# Side chains at the interface of a minibinder and a DinB-like protein

An arginine on a helix of the target, a DinB-like domain-containing protein from Deinococcus, stood out at this site: in the starting model, a cluster of acidic side chains from an 89-residue minibinder gathered around it. Every structure and outcome here reflects a computed view of the interface, not a laboratory measurement.

Target sequence: MSEQHSPRTSGAETFGKAVGHLYLGGPANVSWEQALEGLEGGEAERTPNHLPHSVAQIVAHVQFWQAHLLATLDGHHPQMPEHAGDGWPLPDDWVTLRATFLRDAARLRAVARDPERCAAPDRRGVPLAAMLTNYAGHSVYHLGQVVTVRQALELWPPPGGGDTW

Starting binder: GKIPMSEEDREDLTELYLELLAEAVELAPDAKKKGGKAREKLKAYIKEAKKKLKDAIKKVYKANPQIDEDELNAFYNKYAAELDKIANS

Here is the predicted structure of the unmutated complex.
């Protein structure tokens, strides 16, 4: 067996695949689907002692920015919130929030894997790849918080398990 | 011997499922509130969504018949059940 990775795709395509993975997760961390698995609305809305946010609040926050990014990618000019707290909207019901969040994460993964979309400039002439990468990092940061919140609530691991490398 | 589904195939099937789920969730409030025709629309949608998912899985298997069929069946059964929950909510 070869110990090297055979180059079969461009470097830009390989990078886009890696960035896209971050929106849904794996292989170095649990996926968002795993991290949210098995949570009912009441559990998602619980805030553990000594931590500031529930899973639902964190997911709503990440979804706020995912929706902002998707609107930007669709050619709209969504307004930046005036205050950081404005990016923490009251969560929608858990079933709706989870479904919308995961769908939009999958859409962002698809954009990240499209080299033409990633190379397109934003309003300032900067390739959208930079924005996609920044939002992916933001998502993974909060994914770690969600795992921590579930652990603090004694709701970890999810039914499918939570082990990673 | 049998092999697992590739990560790329799993991710692509998961993306399809997530689009199907979001649409079902979008139809669910009317089905629950109004009943009748809205309920039939949701049930018909979920039937078609499960068929789309099964057809996509069949294409993955056809492209690589060495994939463990038990894994593919488990994938289908898990997500078909999740879609059915939306119809029954």
């Amino acid at each position: 067996m070869s110990e090297q990775h055979s180059p079969r795709t461009s470097g830009a395509e390989t990078f886009g695949k890696a960035v896209g993975h971050l929106y849904l997760g794996g292989p170095a961390n649990v996926s968002w689907e795993q991290a949210l698995e098995g949570l009912e609305g009441g559990e998602a809305e619980r805030t553990p002692n000594h931590l500031p946010h529930s899973v639902a609040q964190i997911v709503a926050h990440v979804q706020f920015w995912q929706a902002h990014l998707l609107a930007t990618l669709d050619g709209h000019h969504p307004q930046m919130p005036e205050h950081a707290g404005d990016g923490w909207p009251l969560p929608d019901d858990w079933v709706t929030l989870r479904a919308t969040f995961l769908r939009d994460a999958a859409r962002l993964r698809a954009v990240a894997r499209d080299p033409e979309r990633c190379a397109a400039p934003d309003r300032r002439g900067v390739p959208l790849a930079a924005m996609l990468t920044n939002y992916a990092g933001h998502s993974v940061y909060h994914l770690g918080q969600v795992v921590t919140v579930r652990q603090a609530l004694e709701l970890w691991p999810p039914p499918g398990g939570g082990d990673t490398w | 011997g049998k092999i697992p589904m590739s990560e790329e195939d799993r991710e692509d099937l998961t993306e399809l499922y997530l689009e199907l789920l979001a649409e079902a969730v979008e139809l669910a409030p009317d089905a629950k509130k109004k009943g009748g025709k809205a309920r039939e629309k949701l049930k018909a949608y979920i039937k078609e969504a499960k068929k789309k998912l099964k057809d996509a899985i069949k294409k993955v298997y056809k492209a690589n018949p060495q994939i463990d069929e038990d894994e593919l069946n488990a994938f289908y059964n898990k997500y078909a059940a999740e879609l059915d929950k939306i119809a029954n909510s």

That arginine was the target's R109. Binder helix 1 ran past it, from the target's basic K17 and R113 to its nonpolar V95 and A99, while helix 3 faced the target's acidic E33 and E37. Each variant was made from and compared with the current lead, the best design up to that point.

## The charged contacts of helices 1 and 3

The K78G variant was predicted to lose affinity. In helix 3, the binder's K78 had formed a salt bridge with the target's E37, whereas glycine made no lasting contact. The bridge from binder E8 to target R113 also disappeared. Glycine tends to destabilize helices, so the cost may have come from the backbone rather than the missing charge.

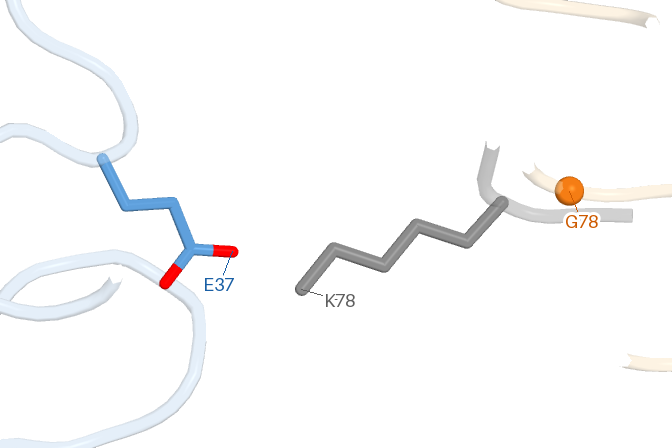
K78G beside the target's E37, with the old side chain in gray, the new one in orange and target residues in blue. Only one of the repeated predictions is pictured each time, with dashes for its possible hydrogen bonds; the text goes by what most predictions agree on, which may be fewer bonds.

For D12Y, the computed verdict was destabilizing for binding. The aspartate in helix 1 had paired with the target's R109 and R113, and the bulky, uncharged tyrosine held neither, suggesting that these arginines favored an acidic partner here. Binder E11 gained a bridge to R113, but E8 lost its own. E11's hydrogen bond to target H21 and binder E15's contact with target A106 also went.

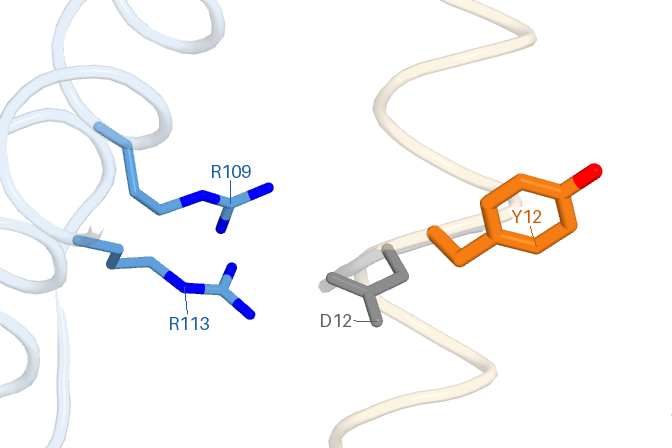
D12Y with the target's R109 and R113.

With E8K and K78N together, binding was expected to decrease. Reversing the charge at binder position 8 removed salt bridges to the target's K17 and R113, while N78 still reached target E37 through a hydrogen bond. The binder shifted, gaining contacts with the target's R98, L102 and R103 and shedding some with H21, A106 and R109. Charge repulsion was a plausible cause, but neither substitution was tested alone.

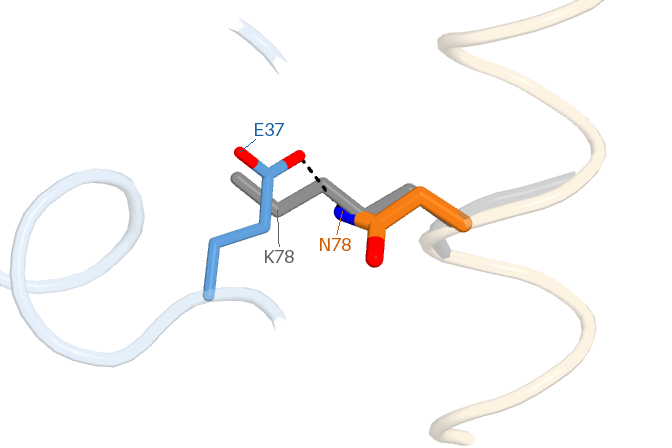
K78N near the target's E37, with the old binder laid onto the new pose.

## The margins of the site and the target's loop

The E11W variant was modelled to associate about as readily as the current lead. The glutamate in helix 1 had made a hydrogen bond to the target's H21 and a salt bridge to R109. Tryptophan instead lay against the target's L24, S31 and R109, and binder E8 lost its bridge to target K17. New packing may have offset the lost polar contacts.

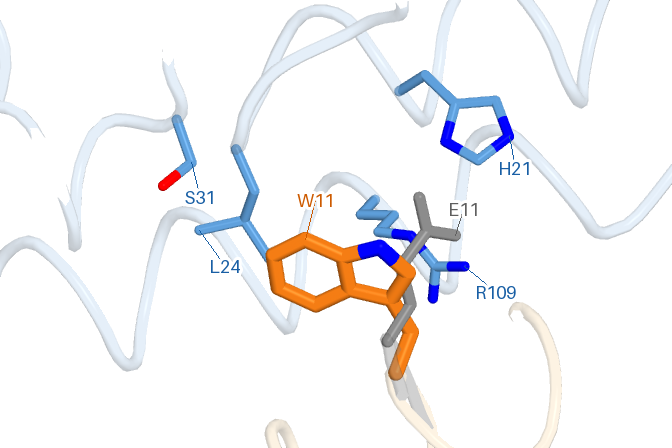
E11W among the target's H21, L24, S31 and R109.

I86V made the binder neither tighter nor looser in the prediction, so the starting design remained the current lead. The isoleucine in helix 3 had only grazed the target's V95, and the shorter valine had no regular partner. The bridges from binder E8 to target R113 and from binder K78 to target E37 lapsed without evident cost.

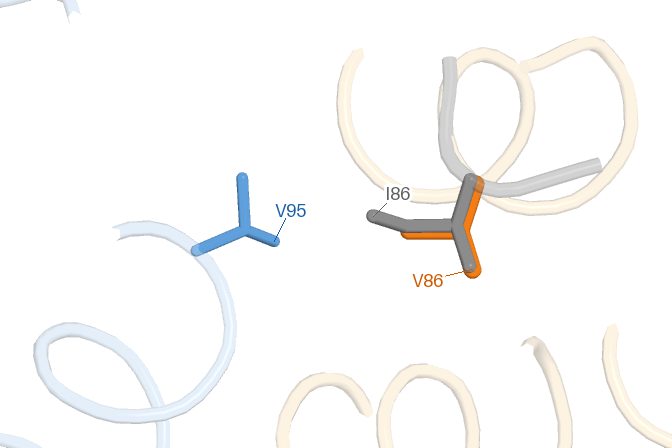
I86V near the target's V95.

The model suggested that E7W left affinity higher than before, and this variant became the current lead. Near the start of helix 1, the glutamate had made no persistent contact, but tryptophan rested on the target's loop at G26 and P27. Binder E11 also settled against target H21 and L24. Glycine's exposed backbone and proline's ring probably offered a good surface for a flat aromatic side chain.

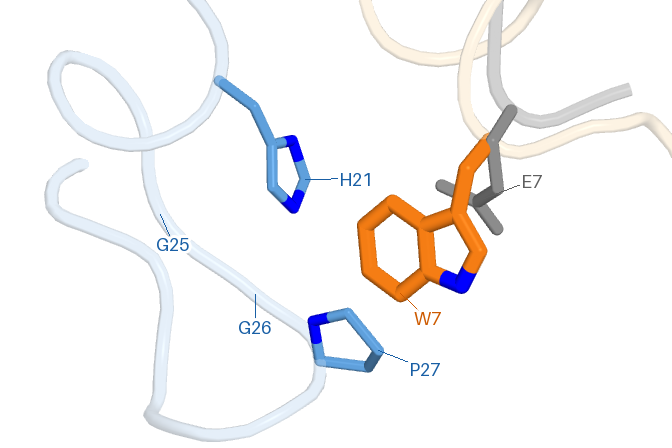
E7W with the target's H21, G25, G26 and P27.

## Along the face of helix 1

The E19W variant was predicted to lose a great deal of affinity. The binder's glutamate had leaned on the target's R103 and formed a salt bridge with R107. Tryptophan touched both arginines but could not balance their charge, which likely mattered more than contact alone. Farther away, binder W7 lost touch with target G26, and binder E11 with target L24.

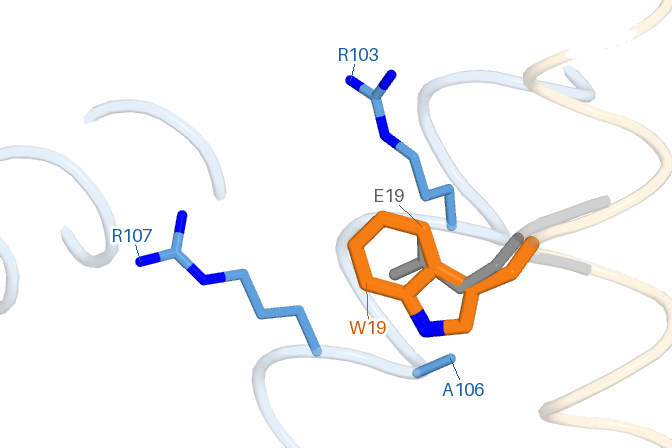
E19W with the target's R103, A106 and R107.

The pair L21E and V25I was computed to be neutral for binding and was not kept. The binder's L21 had only brushed the target's R98, and glutamate formed a salt bridge there. Isoleucine covered the target's V95 and A99 as valine had, while binder W7 slipped off target G26. An exposed bridge may have been worth little, or the two substitutions may have offset each other.

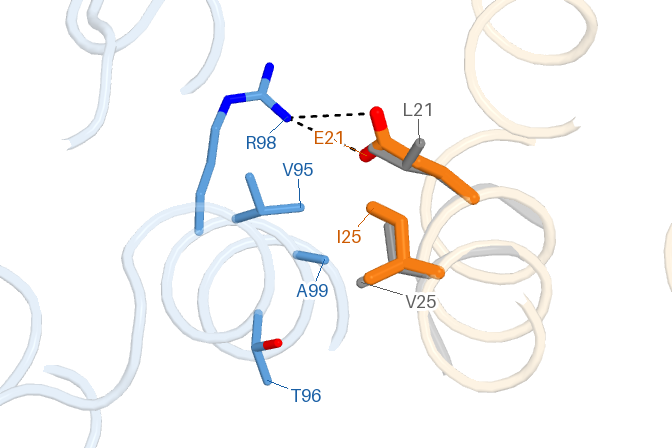
V25I and L21E with the target's V95, T96, R98 and A99.

With W7A, binding was expected to fall relative to the current lead. The tryptophan's contacts with the target's G26 and P27 vanished, and alanine supplied nothing in their place. No other contact changed, supporting the inference that the large ring helped by reaching the loop.

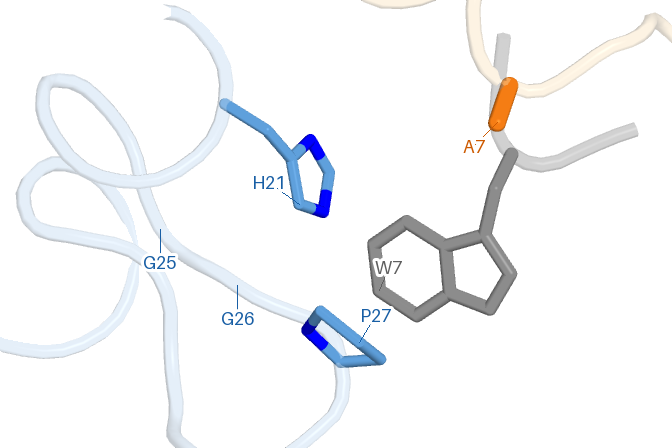
W7A with the target's H21, G25, G26 and P27.

## The acidic patch opposite helix 3

The Y79K variant was modelled to associate more readily, and it became the current lead, carrying W7 with it. The binder's tyrosine had lain against the target's E33 and donated a hydrogen bond to it. Lysine made a salt bridge with the same residue, and a full positive charge presumably suited this acidic surface better than a neutral hydroxyl.

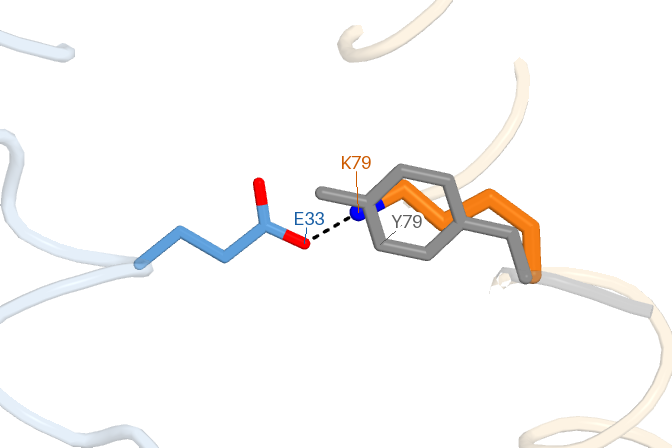
Y79K beside the target's E33.

L18F gave a binder predicted to be neither tighter nor looser, and leucine was retained. In the middle of helix 1, it had rested on the target's L102. Phenylalanine kept that contact and also reached target E33. Both hydrophobic side chains seemed adequate, and a ring against a glutamate apparently added little.

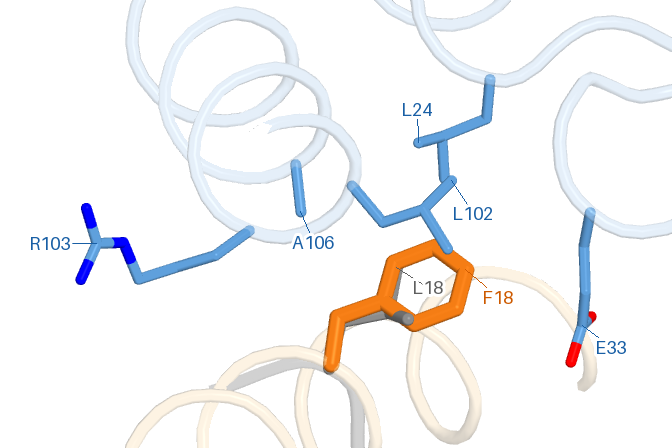
L18F among the target's L24, E33, L102, R103 and A106.

The model suggested that K78E left affinity about where it was, and the current lead kept its lysine. A salt bridge to the target's E37 gave way to two neighboring negative charges, so the contacts did not explain this tolerance. Glutamate does suit a helix far better than glycine, which fitted the idea that K78G had suffered through its backbone.

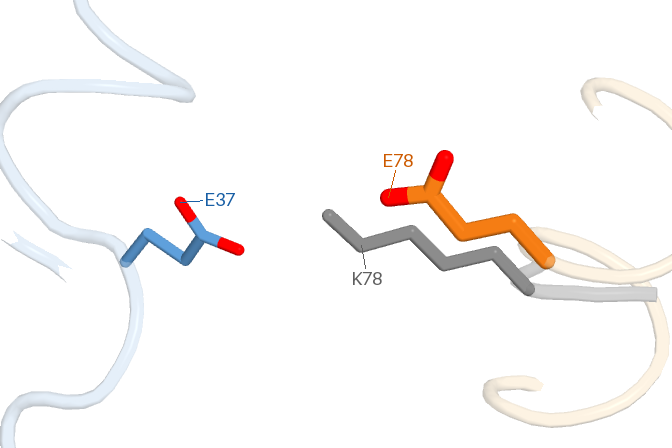
K78E beside the target's E37.

## The middle of helix 1

The E15D variant was predicted to lose much of its affinity. The binder's glutamate had lain across the target's A106 while pairing with R109. Aspartate, one methylene shorter, kept the salt bridge but not the packing. Binder W7 also left target P27, and binder E11 gave up packing against target H21 and L24 while gaining a bridge to R113. The shorter reach may have disturbed how the helix sat.

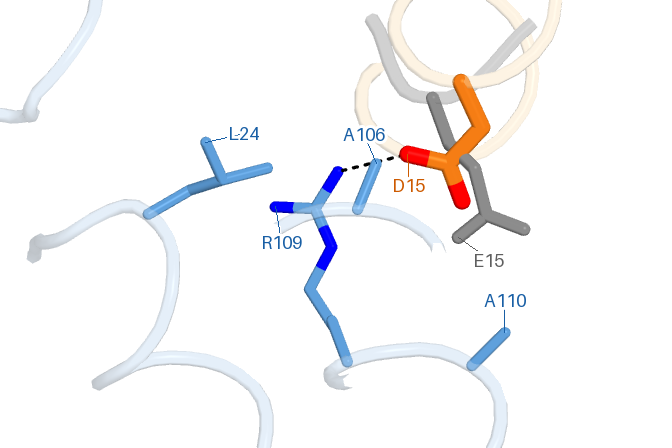
E15D with the target's L24, A106, R109 and A110.

For E15W with K79H, the computed verdict was strongly destabilizing for binding. The replaced residues had bridged to the target's R109 and E33, respectively. The variant could not be placed reliably on the target, so its new contacts were unknown. Crowding at binder position 15 and the loss of both charges were plausible causes, but their shares could not be separated.

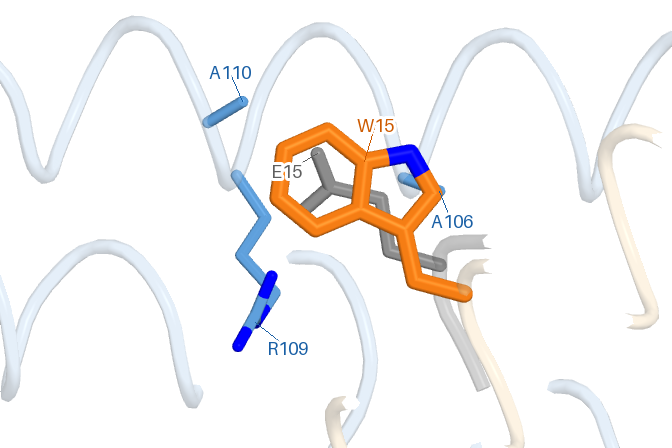
E15W with the target's A106, R109 and A110.

With A22E, binding was expected to drop sharply. The binder's small alanine had sat against the target's R103, and the glutamate variant yielded no trustworthy binding arrangement. An acid beside an arginine looks attractive on paper, but the helices probably approached too closely here to admit a longer side chain.

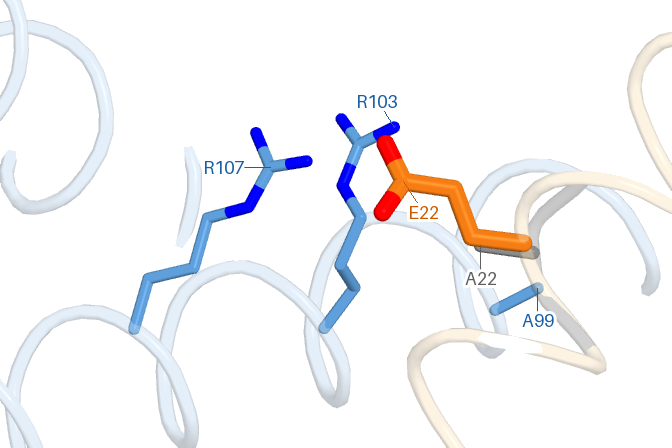
A22E laid onto the earlier design's pose, with the target's A99, R103 and R107.

## Toward the two ends of helix 1

The variant combining E11G and L21Q was modelled to associate more readily and became the current lead. Glycine gave up E11's hydrogen bond to the target's H21 and its bridge to R109, only skimming L24 and R109. Glutamine stayed as marginal as leucine had been, close to target R98 and A99. Meanwhile, binder W7 gained contact with target G25, and binder E8 lay against target K17 and hydrogen-bonded to H21, although binder V25 lost target T96. Removing the side chain at position 11 may have let its neighbors settle closer, outweighing glycine's usual cost in a helix, but neither substitution was isolated.

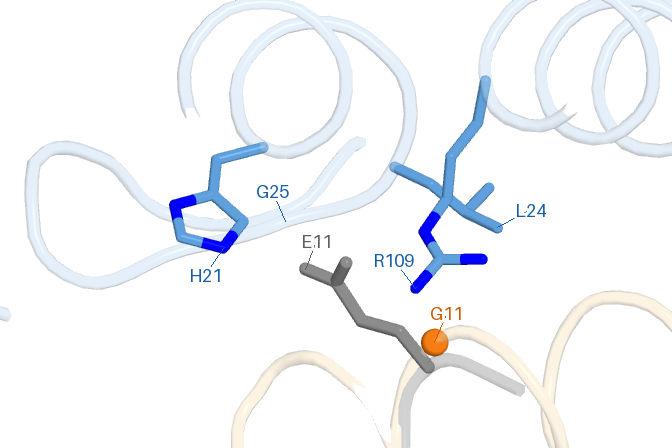
E11G with the target's H21, L24, G25 and R109.

The model suggested that V25M left affinity lower than before. Methionine met the target's V95 and A99 just as valine had, so the local contacts did not explain the loss. Elsewhere, binder L18 gained contact with target R103, while binder E8 and E15 lost their packing against target R113 and A110, respectively. The longer side chain may have nudged the helix.

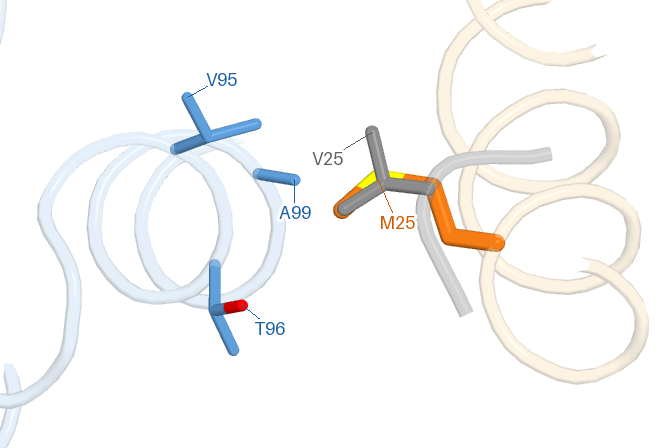
V25M with the target's V95, T96 and A99.

## The whole interface

The best design overall carried E7W, E11G, L21Q and Y79K. It had a confidently modelled interface and was predicted to bind far better than the start.

Final binder: GKIPMSWEDRGDLTELYLELQAEAVELAPDAKKKGGKAREKLKAYIKEAKKKLKDAIKKVYKANPQIDEDELNAFYNKKAAELDKIANS

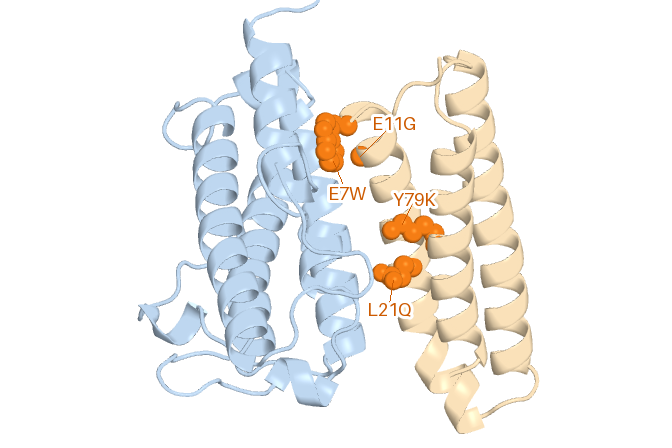
The final complex, with the target in pale blue, the binder in pale orange and the side chains that differ from the start as orange spheres.

For this target, the predictions favored an acidic face on binder helix 1: D12 toward the target's R109 and R113, a full-length glutamate at 15 across A106 to R109, and glutamate at 19 toward R107. They also favored tryptophan at binder position 7 against the target's loop and lysine at 79 opposite its E33. Nonpolar contacts were served by leucine or phenylalanine at 18, a small alanine at 22 and a compact, branched side chain at 25. Glycine at 11 and glutamine at 21 were favored as a pair, with binder E8 reaching the target's K17 and H21.

The predictions argued against aromatic replacements for the acids at 12 and 19, shortening the side chain at 15, glutamate at 22, methionine at 25 and glycine at 78. Complementary charge appeared most useful when the side chain also fitted the available space.